The target is a bacterial integrase core domain protein.

Target sequence: MVERDFRAGGPNELWLTDITEFKLPSEEKAYLSPVIDCFDGLVVSWRIGRRPNAALANGSLEDACRTLAPGQRPVCHSDRGCHYRWPGWIGICEGNGLVRSTSRKGCSPDNSACEGFFGRLKNEFFYHRDWSGVTMESFMELLDEYIRFYNERRKKQSLGWMSPMQYRISKGLAA

Starting nanobody, numbered sequentially along its chain: DVQLQASGGGSVQAGGSLRLSCVASQNDVLILQTGWYRQVPGSQRERVALIFLLEDGQAGSVEGRFTISRDNAKNSIYLQMNNLKPEDSAVYYCRAFYRRYYWGQGTQVTVSS

Modelled complex:
């Protein structure tokens, strides 16, 4: 564990979200908007698209909300990006009983679980690899496969060398 | 250009085992995403097992009976198929992503009762 343990006591208590960019040699860009559960680092939902717009972020949040059992009301933490301040995002949070939390103005460490996830994803999957000639469609498919791998098979020391999904199964929290 | 050569198919009785091999023509072809697929005539190819990035093998394919592995020194992946059943009869293909997807030639697996 690092100096700050950003863990929830159970699933669907604290969610983190952010958007990150991938620039291909063709100059095309892909964007990823995940919703990450602080309980075990599981990526609850994600959307991959060509634009960093509110629809990308809102879509991933809507997908995450569909996984909630009645009475679950996560705190959803984000930075102060414009997507997270727009009426669409706020409406989804309110309609699903989520508590919105944002980084304080000028403070940098609040979304550290997303930064950790993005850093690991980029170092393992994206950096130090030749993407010349790769289509955006193939790239997005491979990126989607990384997140499935991360959830289902990538072992984490903090979870006793289990993947997030394996960890949930071991705790009786996933069917 | 990139070529994948699949081999190791054959006939076997139910309950038997086979080990399929797929050799890539160049280094690094099998590193990012590679795996095995199978096709019964009249059906779509279905994924059997996949290695992604640096993961070594992945149990749990086809009721836990098949295991994929990779040997980077030989530019090869393998499919160990145990406790074979007649419904496993198919043409087996390897696939890899190296700037785009490449398919190997199929190798026939036939499992008799």
């Amino acid at each position: 564990m690092v100096e700050r343990d950003f863990r929830a006591g159970g699933p669907n208590e604290l969610w983190l979200t952010d958007i990150t960019e991938f620039k291909l040699p063709s100059e095309e860009k892909a964007y990823l908007s995940p919703v990450i559960d602080c309980f075990d680092g599981l990526v609850v939902s994600w959307r991959i698209g060509r634009r960093p717009n509110a629809a990308l972020a809102n879509g991933s949040l809507e997908d995450a909300c569909r996984t909630l059992a009645p009475g679950q009301r996560p705190v959803c933490h984000s930075d102060r990006g414009c997507h997270y301040r727009w009426p669409g995002w706020i409406g989804i949070c309110e309609g699903n009983g989520l508590v919105r939390s944002t980084s304080r103005k000028g403070c940098s460490p609040d979304n550290s679980a997303c930064e950790g996830f993005f850093g690991r994803l980029k170092n393992e999957f994206f950096y130090h690899r030749d993407w010349s000639g790769v289509t955006m469609e193939s790239f997005m498919e491979l990126l989607d496969e990384y997140i499935r791998f991360y959830n289902e098979r990538r072992k984490k020391q903090s979870l006793g060398w289990m993947s997030p999904m394996q960890y949930r199964i071991s705790k009786g929290l996933a069917a | 250009d990139v070529q994948l050569q699949a081999s190791g198919g054959g006939s076997v009785q139910a309950g038997g085992s086979l080990r399929l091999s797929c050799v890539a023509s160049q280094n690094d072809v099998l590193i990012l995403q590679t795996g095995w697929y199978r096709q019964v005539p009249g059906s779509q190819r279905e994924r059997v097992a996949l290695i992604f990035l640096l993961e070594d093998g992945q149990a749990g394919s086809v009721e836990g009976r098949f295991t994929i592995s990779r040997d980077n020194a030989k530019n090869s992946i393998y499919l160990q198929m145990n406790n074979l059943k007649p419904e496993d009869s198919a043409v087996y293909y390897c696939r890899a992503f190296y700037r785009r997807y490449y398919w190997g030639q199929g190798t026939q697996v036939t499992v008799s009762s």

All structures and binding effects here are computed predictions, not experimental measurements.

Trial 1 makes F52I in the binder's CDR2, and predicted affinity decreases sharply. F52 lies against target helix residues F125, E145, Y146 and F149, whereas the isoleucine variant cannot be placed reliably. A smaller, branched side chain probably cannot replace a flat ring in this largely aromatic patch.

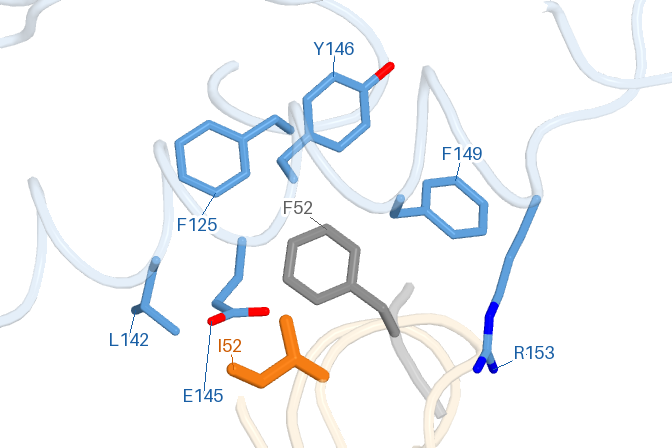
F52I beside target F125, L142, E145, Y146, F149 and R153, with the old side chain gray, the new one orange and target residues blue. Each close-up shows one of several predicted models, with close polar atoms joined by dashes; the text follows the consensus of the predictions, so the two can differ.

With E55D in CDR2, trial 2 is predicted to bind more tightly and becomes the baseline. Aspartate keeps the glutamate's contact with target F149 and its salt bridge to R153, and now also packs against that arginine. The shorter acid may let the loop sit more snugly.

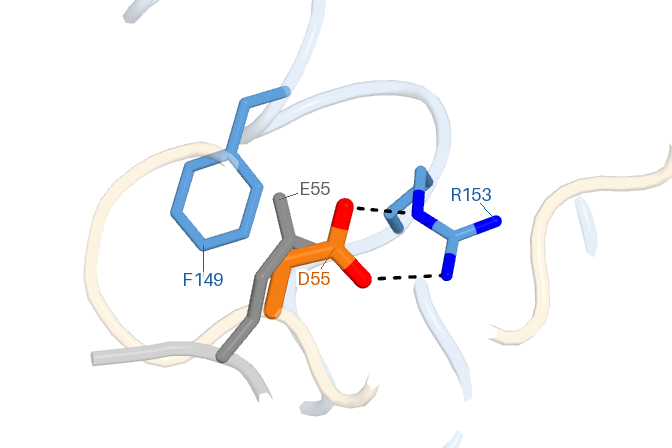
E55D with target F149 and R153.

Trial 3 changes the next residue, D56I, and predicted binding is much weaker. D56 has no consistent target contact, yet the variant has no dependable binding mode. The contacts do not explain this; perhaps aspartate supports the shape of CDR2.

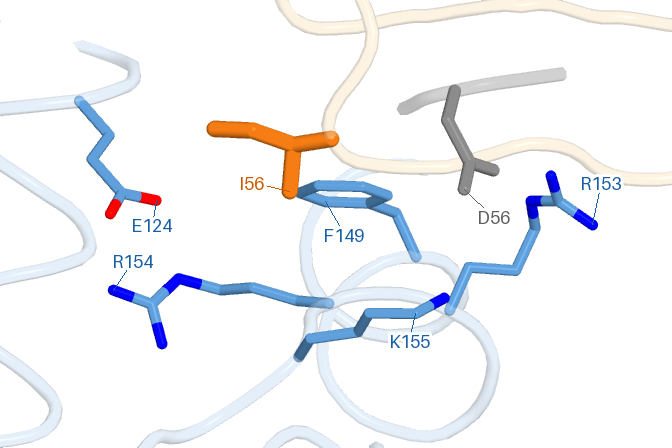
D56I, overlaid on the earlier design's pose, near target E124, F149, R153, R154 and K155.

In trial 4, Y101F in CDR3 leaves predicted binding essentially unchanged, and the edit is not kept. The tyrosine only grazes target S138, E141 and L142, while phenylalanine settles against them. Binder R95 gains a salt bridge to target E141, and binder L50 a backbone hydrogen bond to target R153. However, binder R47 comes near the like-charged target R148, and binder L32 loses target F125, so gains and losses may cancel.

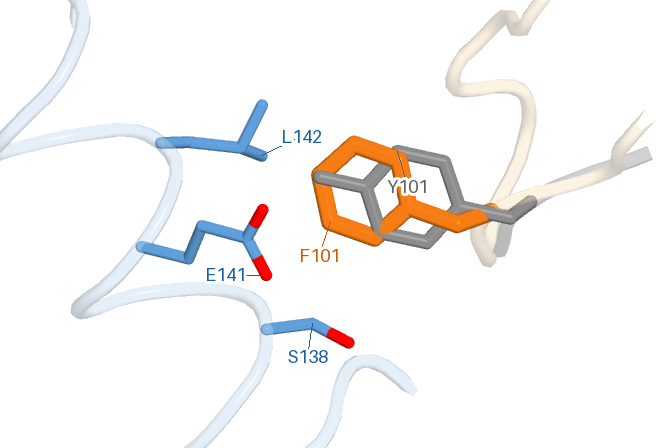
Y101F with target S138, E141 and L142.

Trial 5 repeats F52I on the E55D baseline, and predicted affinity again decreases steeply. Without the ring against target F125, E145, Y146 and F149, no convincing complex emerges. The improvement at binder position 55 apparently cannot compensate.

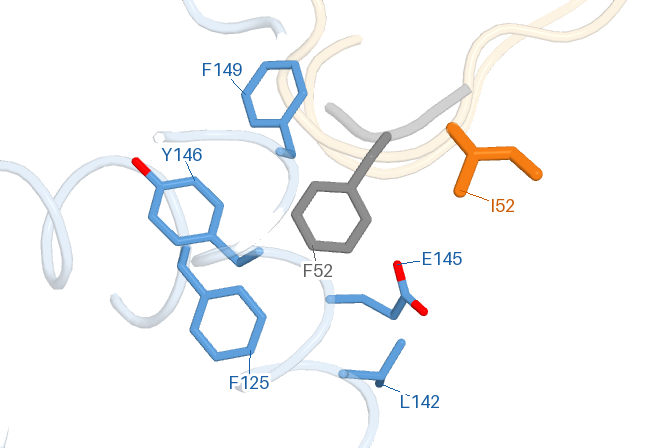
F52I among target F125, L142, E145, Y146 and F149.

Trial 6, F52H, is predicted to bind far more weakly. Phenylalanine's packing in the target's aromatic patch gives way to an uncertain placement of the binder. Histidine is flat too, but smaller and more polar, which suggests that a ring alone is not enough.

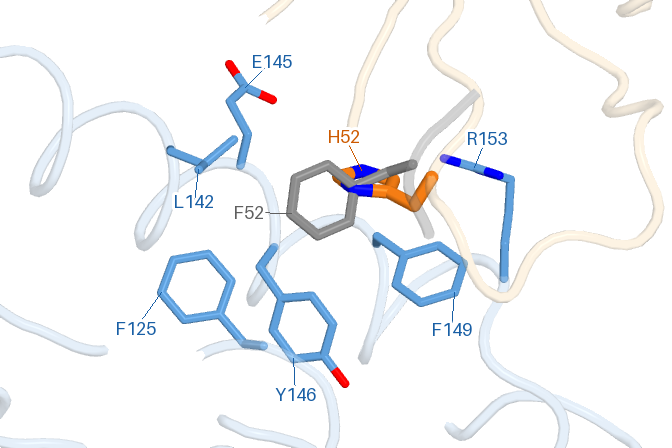
F52H among target F125, L142, E145, Y146, F149 and R153.

Trial 7 makes L32D in CDR1, and predicted binding is greatly reduced. The leucine rests on target F125, R129, W131 and L142; with aspartate, the binder finds no reliable position. Burying a carboxylate among these mostly hydrophobic neighbours likely costs more than R129 could repay.

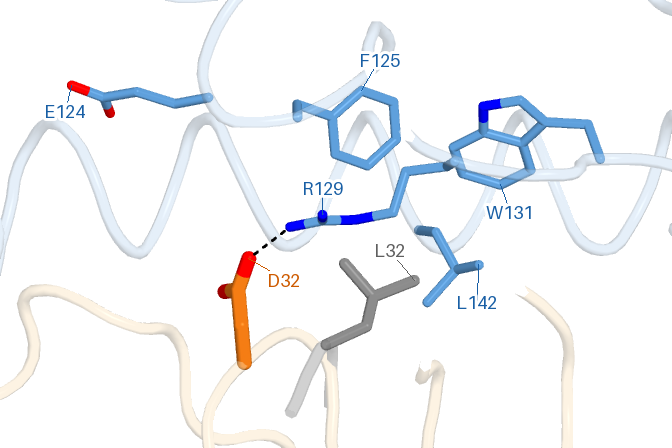
L32D with target E124, F125, R129, W131 and L142.

With Q33Y, also in CDR1, predicted affinity increases in trial 8, and the edit joins E55D in the baseline. Glutamine packs against target L142, while tyrosine covers both L142 and E145. The broader ring plausibly buries more of the helix, outweighing the contact that binder L32 loses with target W131.

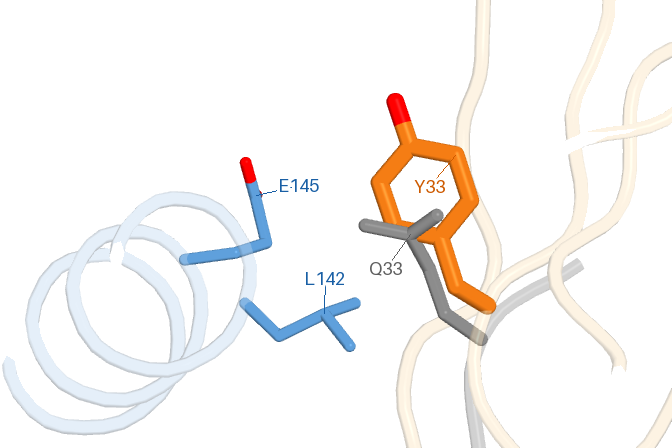
Q33Y with target L142 and E145.

Trial 9 puts R99L into CDR3, and predicted binding is weaker. Arginine forms a salt bridge with target D130, whereas leucine merely brushes the loop at D130, S132, G133 and V134. Binder Y101 also loses a hydrogen bond to target E141, although binder L53 picks up target F125. This polar stretch of loop seems better served by a complementary charge.

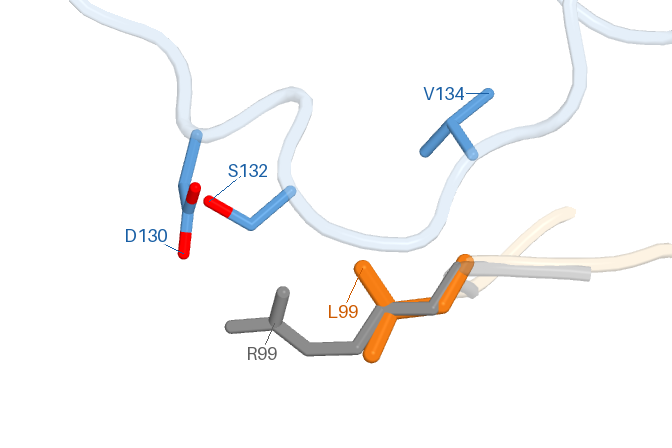
R99L beside target D130, S132 and V134.

In trial 10, L53R in CDR2 brings a large decrease in predicted affinity. Leucine sits against target Y146 and F149, and the arginine variant has no well-defined bound arrangement. A long, charged side chain probably fits poorly where leucine covers these rings.

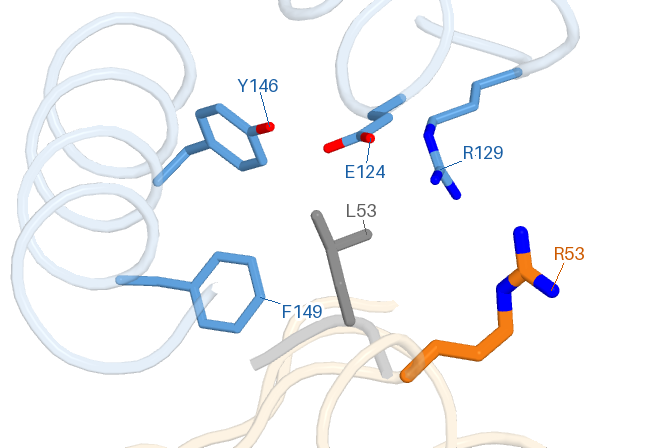
L53R with target E124, R129, Y146 and F149.

Trial 11 makes F97M in CDR3 and is predicted to bind much more weakly. F97 spans target V134, S138 and L142, where loop meets helix, but with methionine the complex becomes uncertain. Both side chains are hydrophobic, so the ring's shape and rigidity may be what matter.

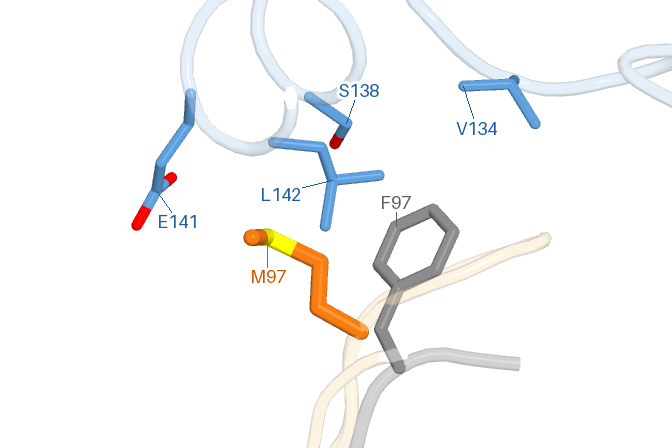
F97M with target V134, S138, E141 and L142.

For F52Y, in trial 12, predicted binding is far weaker. Only a hydroxyl is added to the ring that meets target F125, E145, Y146 and F149, yet the binder can no longer be positioned with confidence. The site may offer that group neither room nor a hydrogen-bond partner.

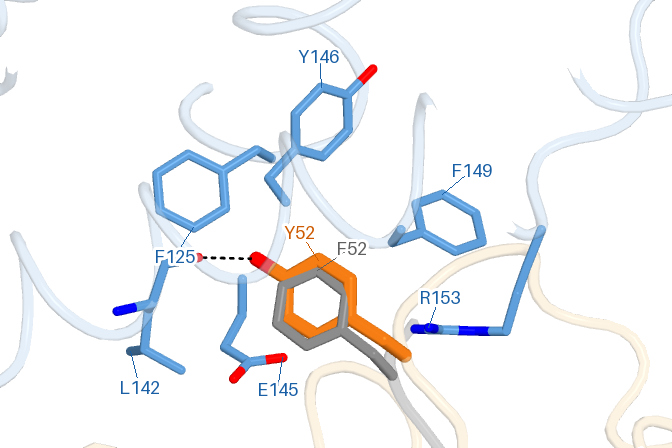
F52Y among target F125, L142, E145, Y146, F149 and R153.

Trial 13 introduces A59V in CDR2, and predicted affinity decreases greatly. Neither residue touches the target consistently, though binder L50 loses its packing against target E145. That hardly accounts for so large an effect; the bulkier valine may disturb the binder's own structure.

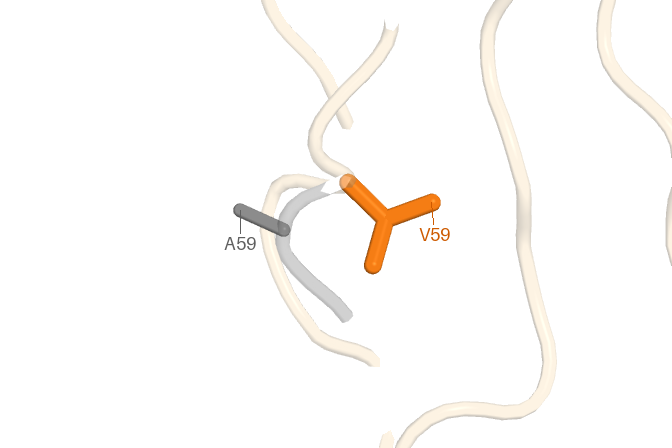
A59V, with the old binder overlaid on the new pose and no target residue close enough to draw.

Trial 14 returns to Y101F, now with Q33Y present, and predicted binding is improved, so the edit enters the baseline. Tyrosine's hydrogen bond to target E141 is exchanged for packing against S138, E141 and L142. Binder R95 gains a salt bridge to E141, while binder F97 loses target S138. Removing the hydroxyl may seat the ring better and leave the glutamate to the arginine. Only Q33Y separates this background from that of trial 4, so the benefit appears to depend on it.

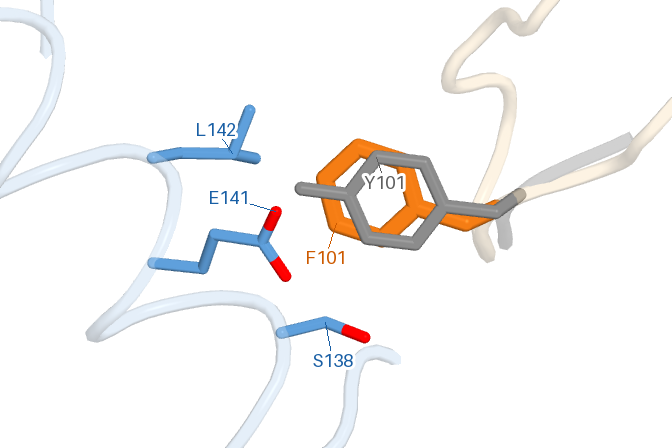
Y101F beside target S138, E141 and L142.

Trial 15, L50K in CDR2, is predicted to bind more weakly. Leucine packs against target E145, and lysine forms a salt bridge with it instead. Binder R47 already pairs with that glutamate, so another positive charge may add too little to make up for the lost packing.

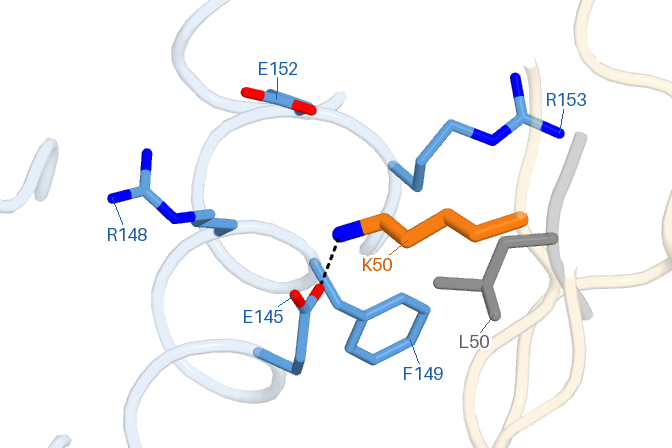
L50K with target E145, R148, F149, E152 and R153.

In trial 16 the edit is L50Y, and predicted binding is reduced. Tyrosine leaves target E145 to pack against F149, with a hydrogen bond to E152 and a backbone hydrogen bond to R153. Binder R47 gains a salt bridge to target E152, and binder F52 and F97 reach target L142 and S138, respectively. Meanwhile binder L53, D55 and F101 lose their respective packing against target F149, R153 and S138. The large ring seems to shift the interface into a poorer fit despite the new contacts.

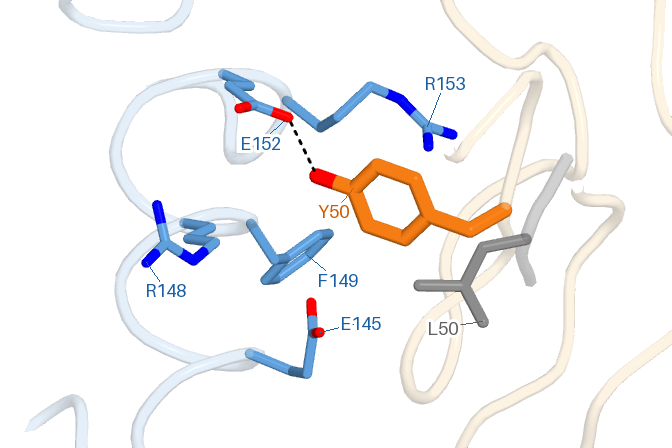
L50Y with target E145, R148, F149, E152 and R153.

With L54G in CDR2, predicted affinity stays about the same in trial 17, and the baseline stands. Leucine touches target E124 and F149, while glycine makes no lasting contact. Either that packing contributes little, or added backbone freedom offsets its loss.

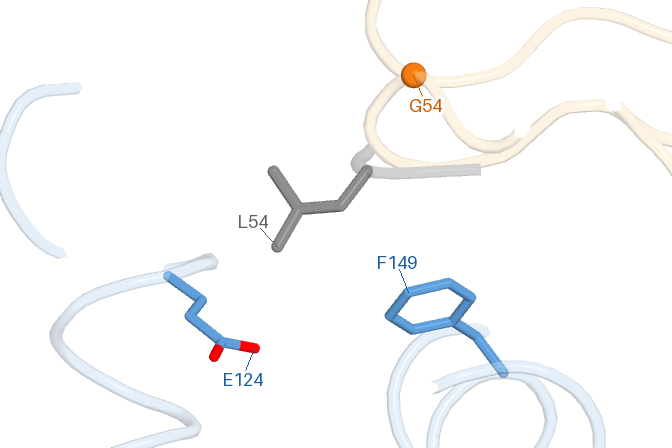
L54G near target E124 and F149.

Trial 18 makes F52A, and predicted binding is much weaker. The contacts with target F125, E145, Y146 and F149 disappear, and the binder adopts a different pose with A52 against target V75. A methyl group presumably fills too little of the aromatic patch to hold the original arrangement.

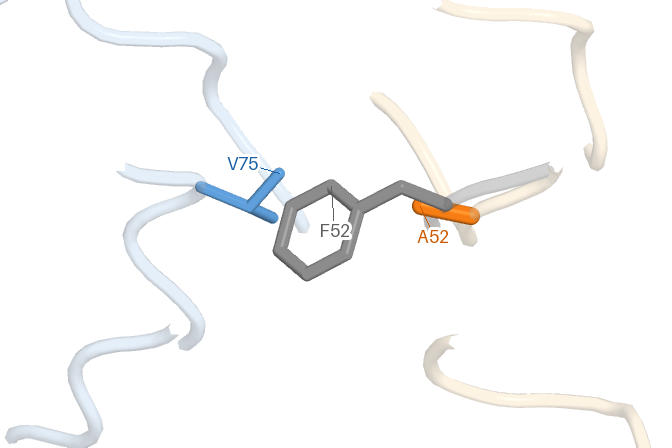
F52A near target V75, with the old binder overlaid on the new pose.

The best design is that of trial 14, carrying Q33Y, E55D and Y101F. It is predicted to bind far more tightly than the starting nanobody, and its interface is modelled with confidence.

Final sequence: DVQLQASGGGSVQAGGSLRLSCVASQNDVLILYTGWYRQVPGSQRERVALIFLLDDGQAGSVEGRFTISRDNAKNSIYLQMNNLKPEDSAVYYCRAFYRRFYWGQGTQVTVSS

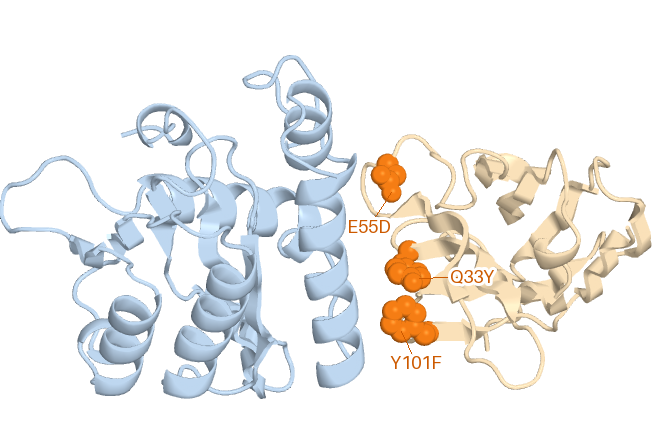
The final complex, with the target pale blue, the binder pale orange and the side chains changed from the start as orange spheres.

Against this target, the predictions favor a closely fitted hydrophobic core. Binder position 52 wants phenylalanine against target F125, E145, Y146 and F149, since isoleucine, histidine, tyrosine and alanine all fare far worse. Binder L32, L53 and F97 also appear to carry the interface, though each is tested with only one replacement. Tyrosine at binder position 33 extends the packing along the target helix, and in its presence phenylalanine is preferred at 101.

Around that core, the predictions favor complementary charges: a short acid at binder position 55 for target R153, and arginine at 99 for target D130. Binder R47 and R95 pair with target E145 and E141, although neither is tested directly. Binder position 54 tolerates glycine, while 50 prefers leucine to lysine or tyrosine. On these predictions, avoid putting charge into the hydrophobic core, replacing the rings at 52 and 97, or assuming that binder D56 and A59 are free to change because they make no steady contact with the target.